A leucine on a helix of the target, a response regulator receiver domain from Maribacter, stood out at this site, where the starting nanobody surrounded it with side chains. All structures and outcomes below came from a prediction model and may not reflect real binding.

Target sequence: MDNNIKVCVIDDDEVFQYTIFHTLQAHKTVDRIISFTDGAEAMTFFKENKDNHSILPDIIFLDVNMPVMDGYKFMDEYIDLIPKITKNITIYILSSSVDLVDFEKTKKIKEVTDYIIKPIRDTQLTKILAEL

Starting nanobody: QVQLQESGGGLVQAGGSLRLSCAASGTIFSLSALGWYRQAPGKERELVASITGSRRTRYADSVKGRFTISRDNAKNTVYLQMNSLKPEDTAVYYCAVLQELPGPLGELVIYWGQGTQVTVSS

The predicted pose of the binder on its target:
Amino acid sequence: MDNNIKVCVIDDDEVFQYTIFHTLQAHKTVDRIISFTDGAEAMTFFKENKDNHSILPDIIFLDVNMPVMDGYKFMDEYIDLIPKITKNITIYILSSSVDLVDFEKTKKIKEVTDYIIKPIRDTQLTKILAEL
Amino acid sequence: QVQLQESGGGLVQAGGSLRLSCAASGTIFSLSALGWYRQAPGKERELVASITGSRRTRYADSVKGRFTISRDNAKNTVYLQMNSLKPEDTAVYYCAVLQELPGPLGELVIYWGQGTQVTVSS
């Protein structure tokens, strides 16, 4: 796997953002890490860069529990944007706790690959990145 | 191996009450999310009530205010108190446990009970 994977992390938890940034930096295949603590800012980024393959991420880690625009509202808008995005982007949803409602909701969103309990383990990241 | 056994189902008249129980073994029960699903004939199985390890509860709109989920971690048992029952509550009710597997991958697995029939007559 070449060192060219671009990762986007959308999560309002600054501690998690710090932790995942450093975990991702240790992976040689990761080229760039794009972070948002606000779902609305992240949505603006995707709308402004929808046809810019070199800037768009290869994978999004999306927290469901965010103020203003939660992860499900983000997905609602993102799904409408997908036909305009020129790149296939893999999406994982994050949660802080095991919850059957979030498990069921994420399974119904076909654009989401899977649902992960925070914190993301290095072994999980290794598997996810290898499968891109 | 996780095993789940439901009990407390049966026939009840509309407006009546039932309490479902589900005993679990082979799981770290206090860390698991627990829930009750139901499936009526010809319909998809639906989540009606859930409770997290921290005891946060959620309910389907169709049962809010009538159903109460609870857990007893000392007995490894989850309960569903069903009040003001309606004929449309008639279904097989399934206990479910959502658990993060131990180990480096942290995979989420859902386990199901065998189901218990609830029939609400008019």

Numbering runs sequentially along each chain, without an antibody scheme. That leucine, target Leu100, lay against binder Tyr37, Leu47, Ser50 and Leu98. Every substitution below was in the binder, and each candidate was compared with the working design, the best one so far.

## Candidate 1: p.Pro104Thr/p.Leu105Asn

In CDR3, Pro104 rested against target Thr123 and hydrogen-bonded to it through the backbone, while Leu105's backbone bonded to target Gln124. Replacing both was predicted to weaken binding. Asn105 bonded to both target residues, but Thr104 left Thr123, and binder Gly103 lost its backbone bond to target Arg121. Proline's rigidity may have mattered, though the substitutions were not separated.

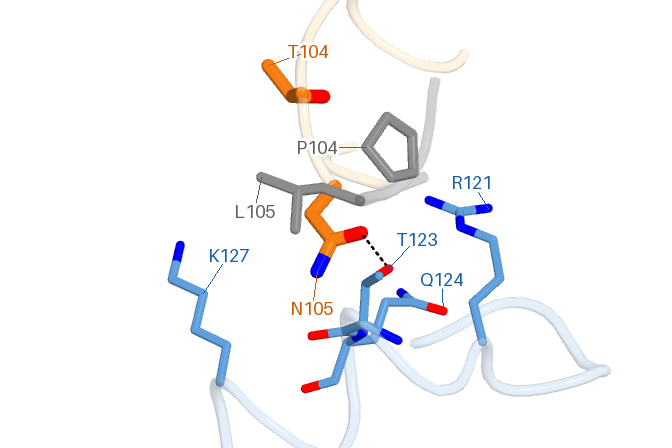
p.Pro104Thr/p.Leu105Asn near target Arg121, Thr123 and Gln124, with old side chains gray, new ones orange and target residues blue. In every panel, a dashed line is a polar contact in that particular model; the description keeps to bonds found in a majority of the models.

## Candidate 2: p.Arg58His/p.Leu108Arg

Arg58 in CDR2 formed salt bridges with target Asp99 and Asp102, and Leu108 in CDR3 lay on target Val98, Phe103, Tyr115 and Ile117. This pair came out far behind in the prediction, with no reliable binding arrangement. Removing a charge beside acids and adding one to a hydrophobic patch could each have contributed.

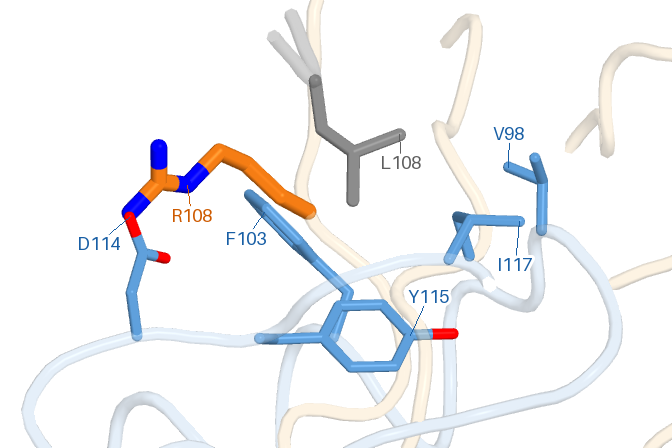
p.Leu108Arg, overlaid on the earlier design's pose, near target Val98, Phe103, Tyr115 and Ile117.

## Candidate 3: p.Thr52Arg

Thr52 in CDR2 touched target Asp99. Arginine here was predicted to strengthen binding, and this became the working design. Arg52 formed a salt bridge with Asp99 and a hydrogen bond with target Ser97, while binder Ala33 gained contact with target Leu100. A long, positive side chain probably suited this acidic loop.

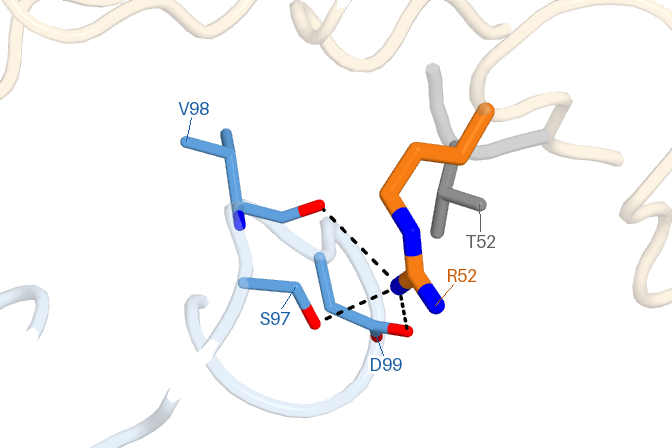
p.Thr52Arg beside target Ser97, Val98 and Asp99.

## Candidate 4: p.Gly106Arg

Gly106 in CDR3 only grazed target Arg121 and Gln124. With arginine, predicted binding was essentially unchanged, so the working design stayed. Arg106 hydrogen-bonded to the backbone of target Ile117 and Pro119, but sat near the like charge of Arg121. Binder Glu100 also lost its contacts with Ile117 and Arg121, so gains and losses may have cancelled.

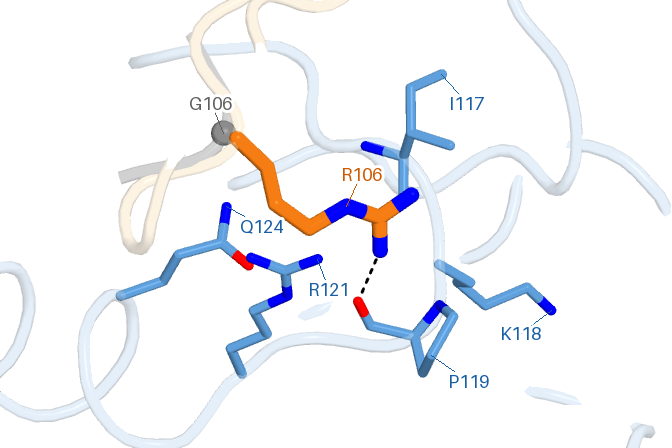
p.Gly106Arg among target Ile117, Pro119, Arg121 and Gln124.

## Candidate 5: p.Pro104Gly

Pro104, the CDR3 contact with target Thr123, was now replaced alone. The substitution was expected to hurt. Gly104 made no lasting contact, binder Glu100 slipped off target Ile117, and binder Leu108 left target Val98. As with threonine, losing the proline ring may have loosened the loop.

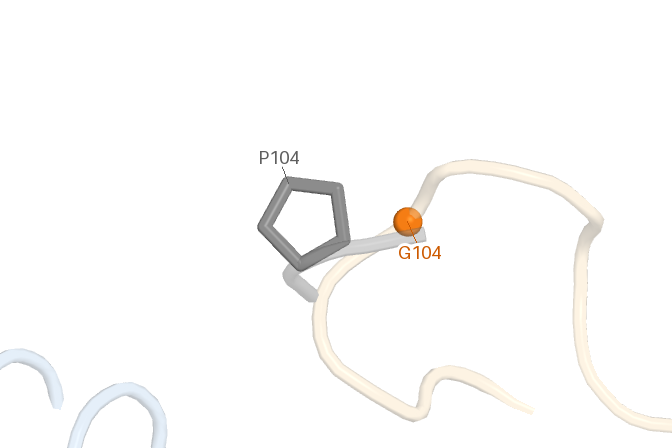
p.Pro104Gly, with the old binder overlaid on the new pose and no target residue near enough to draw.

## Candidate 6: p.Leu108Phe

In the working design, Leu108 nestled against target Val98, Tyr115 and Ile117. Phenylalanine sharply reduced predicted binding. The ring kept those partners and reached target Phe103, but binder Ile110 lost its own contact with Phe103. The contacts hardly explained so large a drop; perhaps the patch fitted leucine's shape better than a bulkier ring.

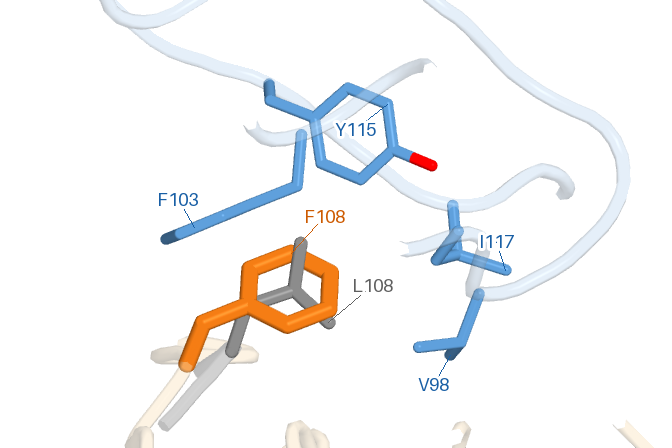
p.Leu108Phe against target Val98, Phe103, Tyr115 and Ile117.

## Candidate 7: p.Gly106Arg/p.Ile110Gln

Gly106 skimmed target Arg121 and Gln124, while Ile110, further along CDR3, leaned on target Phe103. Together, the substitutions were predicted to weaken binding greatly, and the model found no dependable pose. Since Arg106 alone had been neutral, suspicion fell on the polar Gln110 or on the combination.

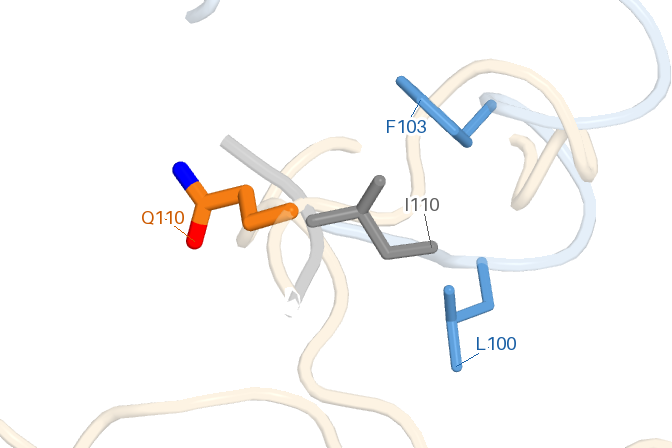
p.Ile110Gln, overlaid on the earlier design's pose, near target Leu100 and Phe103.

## Candidate 8: p.Glu100Leu/p.Ile110Gln

Binder Glu100 in CDR3 touched target Ile117 and formed a salt bridge with target Arg121; Ile110 covered target Phe103. This candidate came out level in the prediction and was not kept. The new leucine retained Ile117 without the salt bridge, and Gln110 merely brushed the helix around Phe103. Either both substitutions were harmless here, or one offset the other.

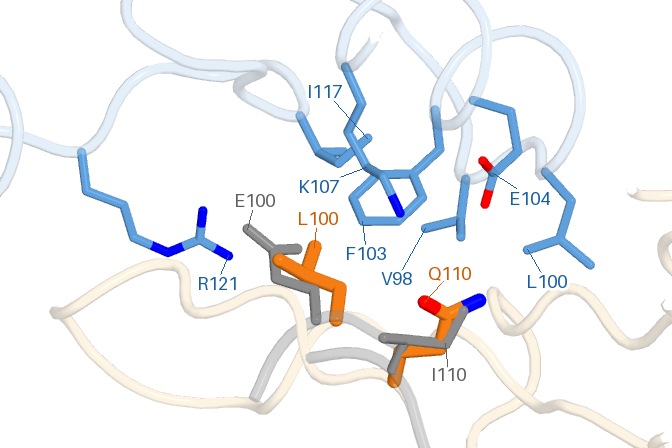
p.Glu100Leu/p.Ile110Gln near target Phe103, Glu104, Ile117 and Arg121.

## Candidate 9: p.Gly35Leu

Gly35 in CDR1 made only faint contact with target Leu100. Leucine was expected to hurt badly, and no convincing complex emerged. Having no side chain, glycine probably left the room that the target's leucine needed.

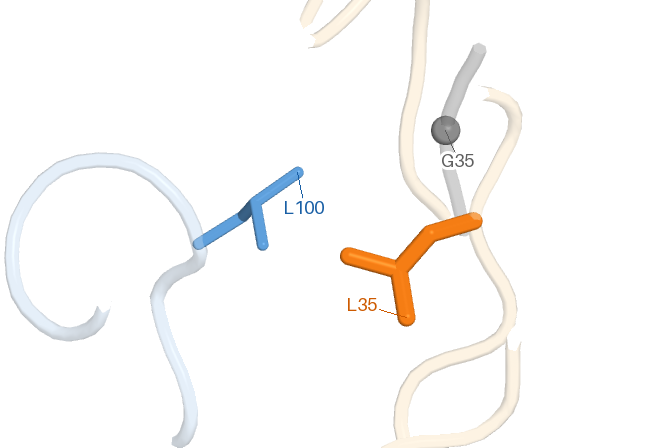
p.Gly35Leu beside target Leu100.

## Candidate 10: p.Glu100Leu

Binder Glu100, with its contacts to target Ile117 and Arg121, was next changed alone. Predicted binding was improved, and the leucine joined Arg52 in the working design. It still lay on Ile117, while the backbone bond to target Gln124 shifted from binder Leu105 to Gly106. A hydrophobic neighbor for Ile117 was apparently worth more than the salt bridge, which implied that Gln110 had cancelled a gain in candidate 8.

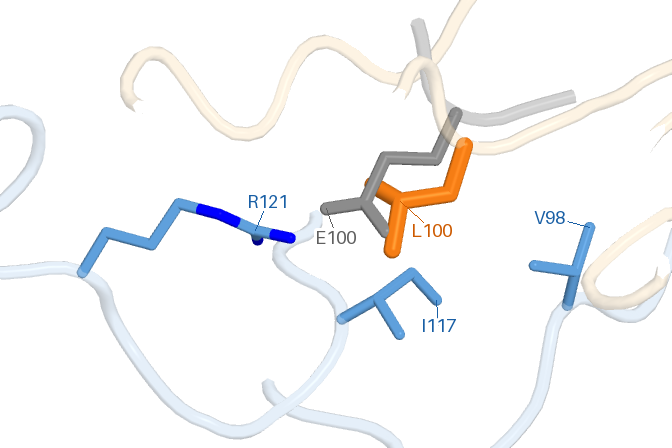
p.Glu100Leu near target Val98, Ile117 and Arg121.

## Candidate 11: p.Leu31Val/p.Leu98Tyr

Leu31 in CDR1 scarcely reached target Val98, whereas Leu98 in CDR3 pressed on target Val98, Leu100 and Phe103. The prediction put this candidate far behind. Val31 settled on Val98 and Tyr98 added target Tyr115, but binder Leu108 lost Val98 and Phe103, and binder Gly106 lost its bond to target Gln124. The tyrosine may have crowded its neighbors, although it was not tested alone.

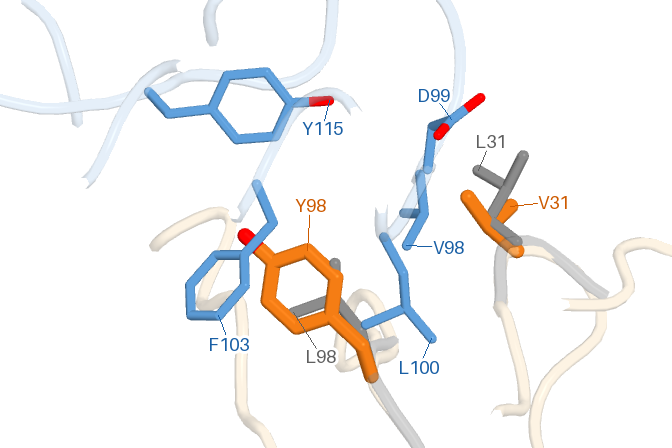
p.Leu31Val/p.Leu98Tyr near target Val98, Leu100, Phe103 and Tyr115.

## Candidate 12: p.Ser32Val/p.Arg58His

Ser32 in CDR1 lightly touched target Val98, and Arg58 paired with target Asp99 while lying on target Val101. Predicted binding was much reduced. Val32 found no stable partner, and His58 kept Val101 but lost the salt bridge. Both candidates carrying His58 fared poorly, suggesting that the positive charge mattered, but each included another substitution.

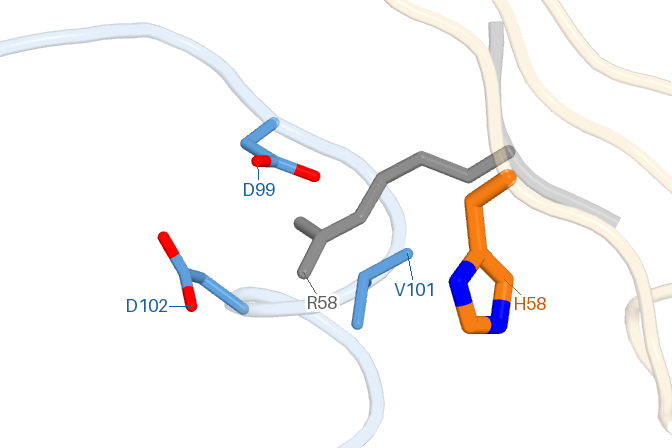
p.Arg58His near target Asp99, Val101 and Asp102.

## Candidate 13: p.Val109Glu

Val109 in CDR3 had no persistent contact with the target. Glutamate left predicted binding about where it was and was not adopted. Glu109 likewise found no partner, which probably explained the tolerance, although binder Leu108 lost contact with target Phe103.

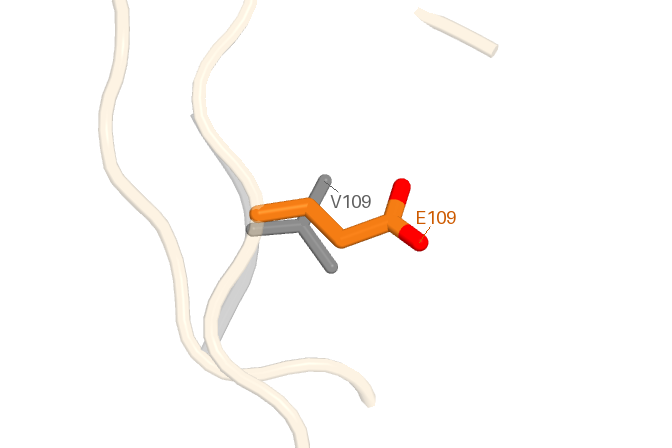
p.Val109Glu, with no target residue near enough to draw.

## Candidate 14: p.Ala33Leu

Ala33 in CDR1 sat against target Val98 and Leu100. Enlarging it to leucine was predicted to weaken binding severely, leaving no trustworthy pose. As at binder position 35, there was probably room for only a very small residue.

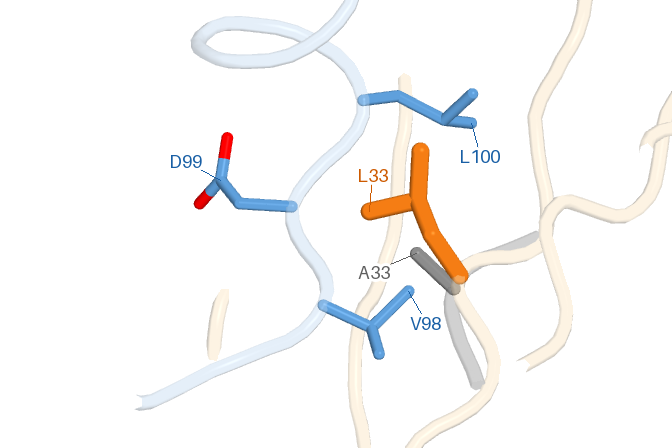
p.Ala33Leu, overlaid on the earlier design's pose, near target Val98, Asp99 and Leu100.

## Candidate 15: p.Gly53Ala/p.Gly106Arg

Gly53 in CDR2 had no regular target partner, and Gly106 now bonded through its backbone to target Gln124. The pair came out ahead in the prediction, and both entered the working design. Ala53 stayed clear of the target. Arg106 hydrogen-bonded to the backbone of target Ile117, Lys118 and Pro119 and lay against Arg121 and Gln124, despite Arg121's like charge.

Unlike in candidate 4, there was no Glu100 salt bridge left to lose, which may have let the arginine pay off. Ala53 could also have helped by stiffening CDR2, so neither substitution could take sole credit.

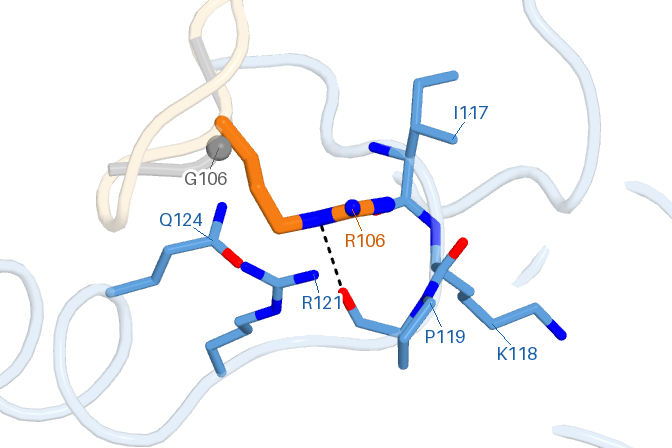
p.Gly106Arg among target Ile117, Lys118, Pro119, Arg121 and Gln124.

## Candidate 16: p.Arg52Thr

Arg52 engaged target Ser97 and Asp99. Restoring the original threonine made little difference to predicted binding, and Arg52 was retained. Thr52 only skirted target Val98 and Asp99, but binder Arg56 formed a new salt bridge with Asp99. That replacement may explain why an earlier gain could be undone at little cost.

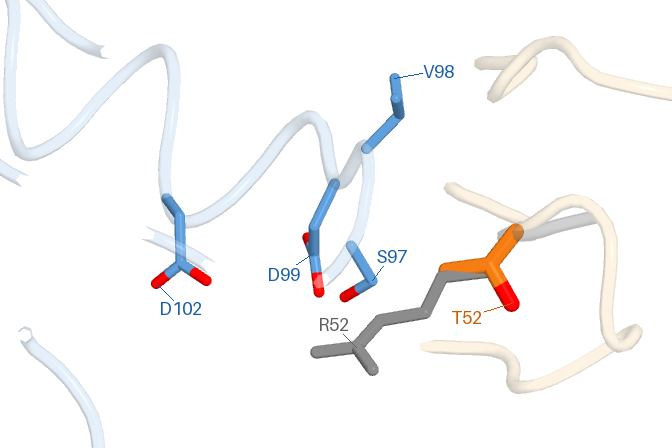
p.Arg52Thr near target Ser97, Val98 and Asp99.

## What the predictions favor

The best design was candidate 15, carrying p.Thr52Arg/p.Gly53Ala/p.Glu100Leu/p.Gly106Arg. It came out far ahead of the starting nanobody in the prediction, with a confidently modelled interface.

Final nanobody: QVQLQESGGGLVQAGGSLRLSCAASGTIFSLSALGWYRQAPGKERELVASIRASRRTRYADSVKGRFTISRDNAKNTVYLQMNSLKPEDTAVYYCAVLQLLPGPLRELVIYWGQGTQVTVSS

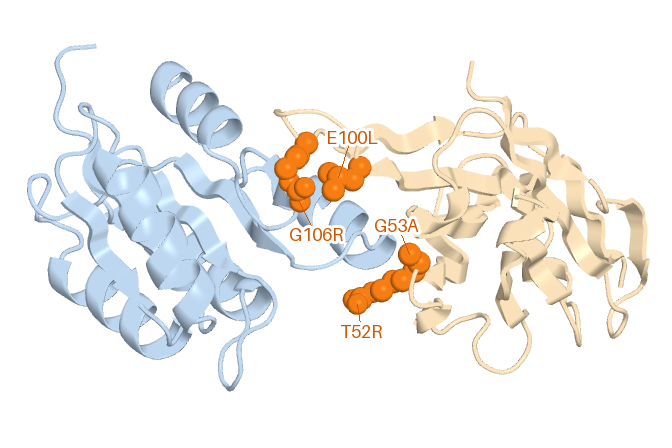
The whole final complex, with the target pale blue, the binder pale orange and side chains differing from the start as orange spheres.

The predictions favored a close hydrophobic fit over target Val98, Leu100, Phe103, Tyr115 and Ile117, supplied by binder leucines 98, 100 and 108 and by Ile110. Binder Tyr37, Leu47 and Ser50, never varied, flanked target Leu100, where Ala33 and Gly35 apparently needed to stay small.

At the edges, the predictions favored positive charge near target Asp99, from binder Arg58 together with Arg52 or Arg56, and binder Pro104 against target Thr123. Binder Arg106 suited the target backbone from Ile117 to Pro119, but came out ahead only alongside binder Ala53 and Leu100.

The changes to avoid were added bulk at binder positions 33, 35 and 108 and loss of Pro104. Less certainly, the predictions also argued against tyrosine at 98, histidine at 58 and polar residues at 108 or 110.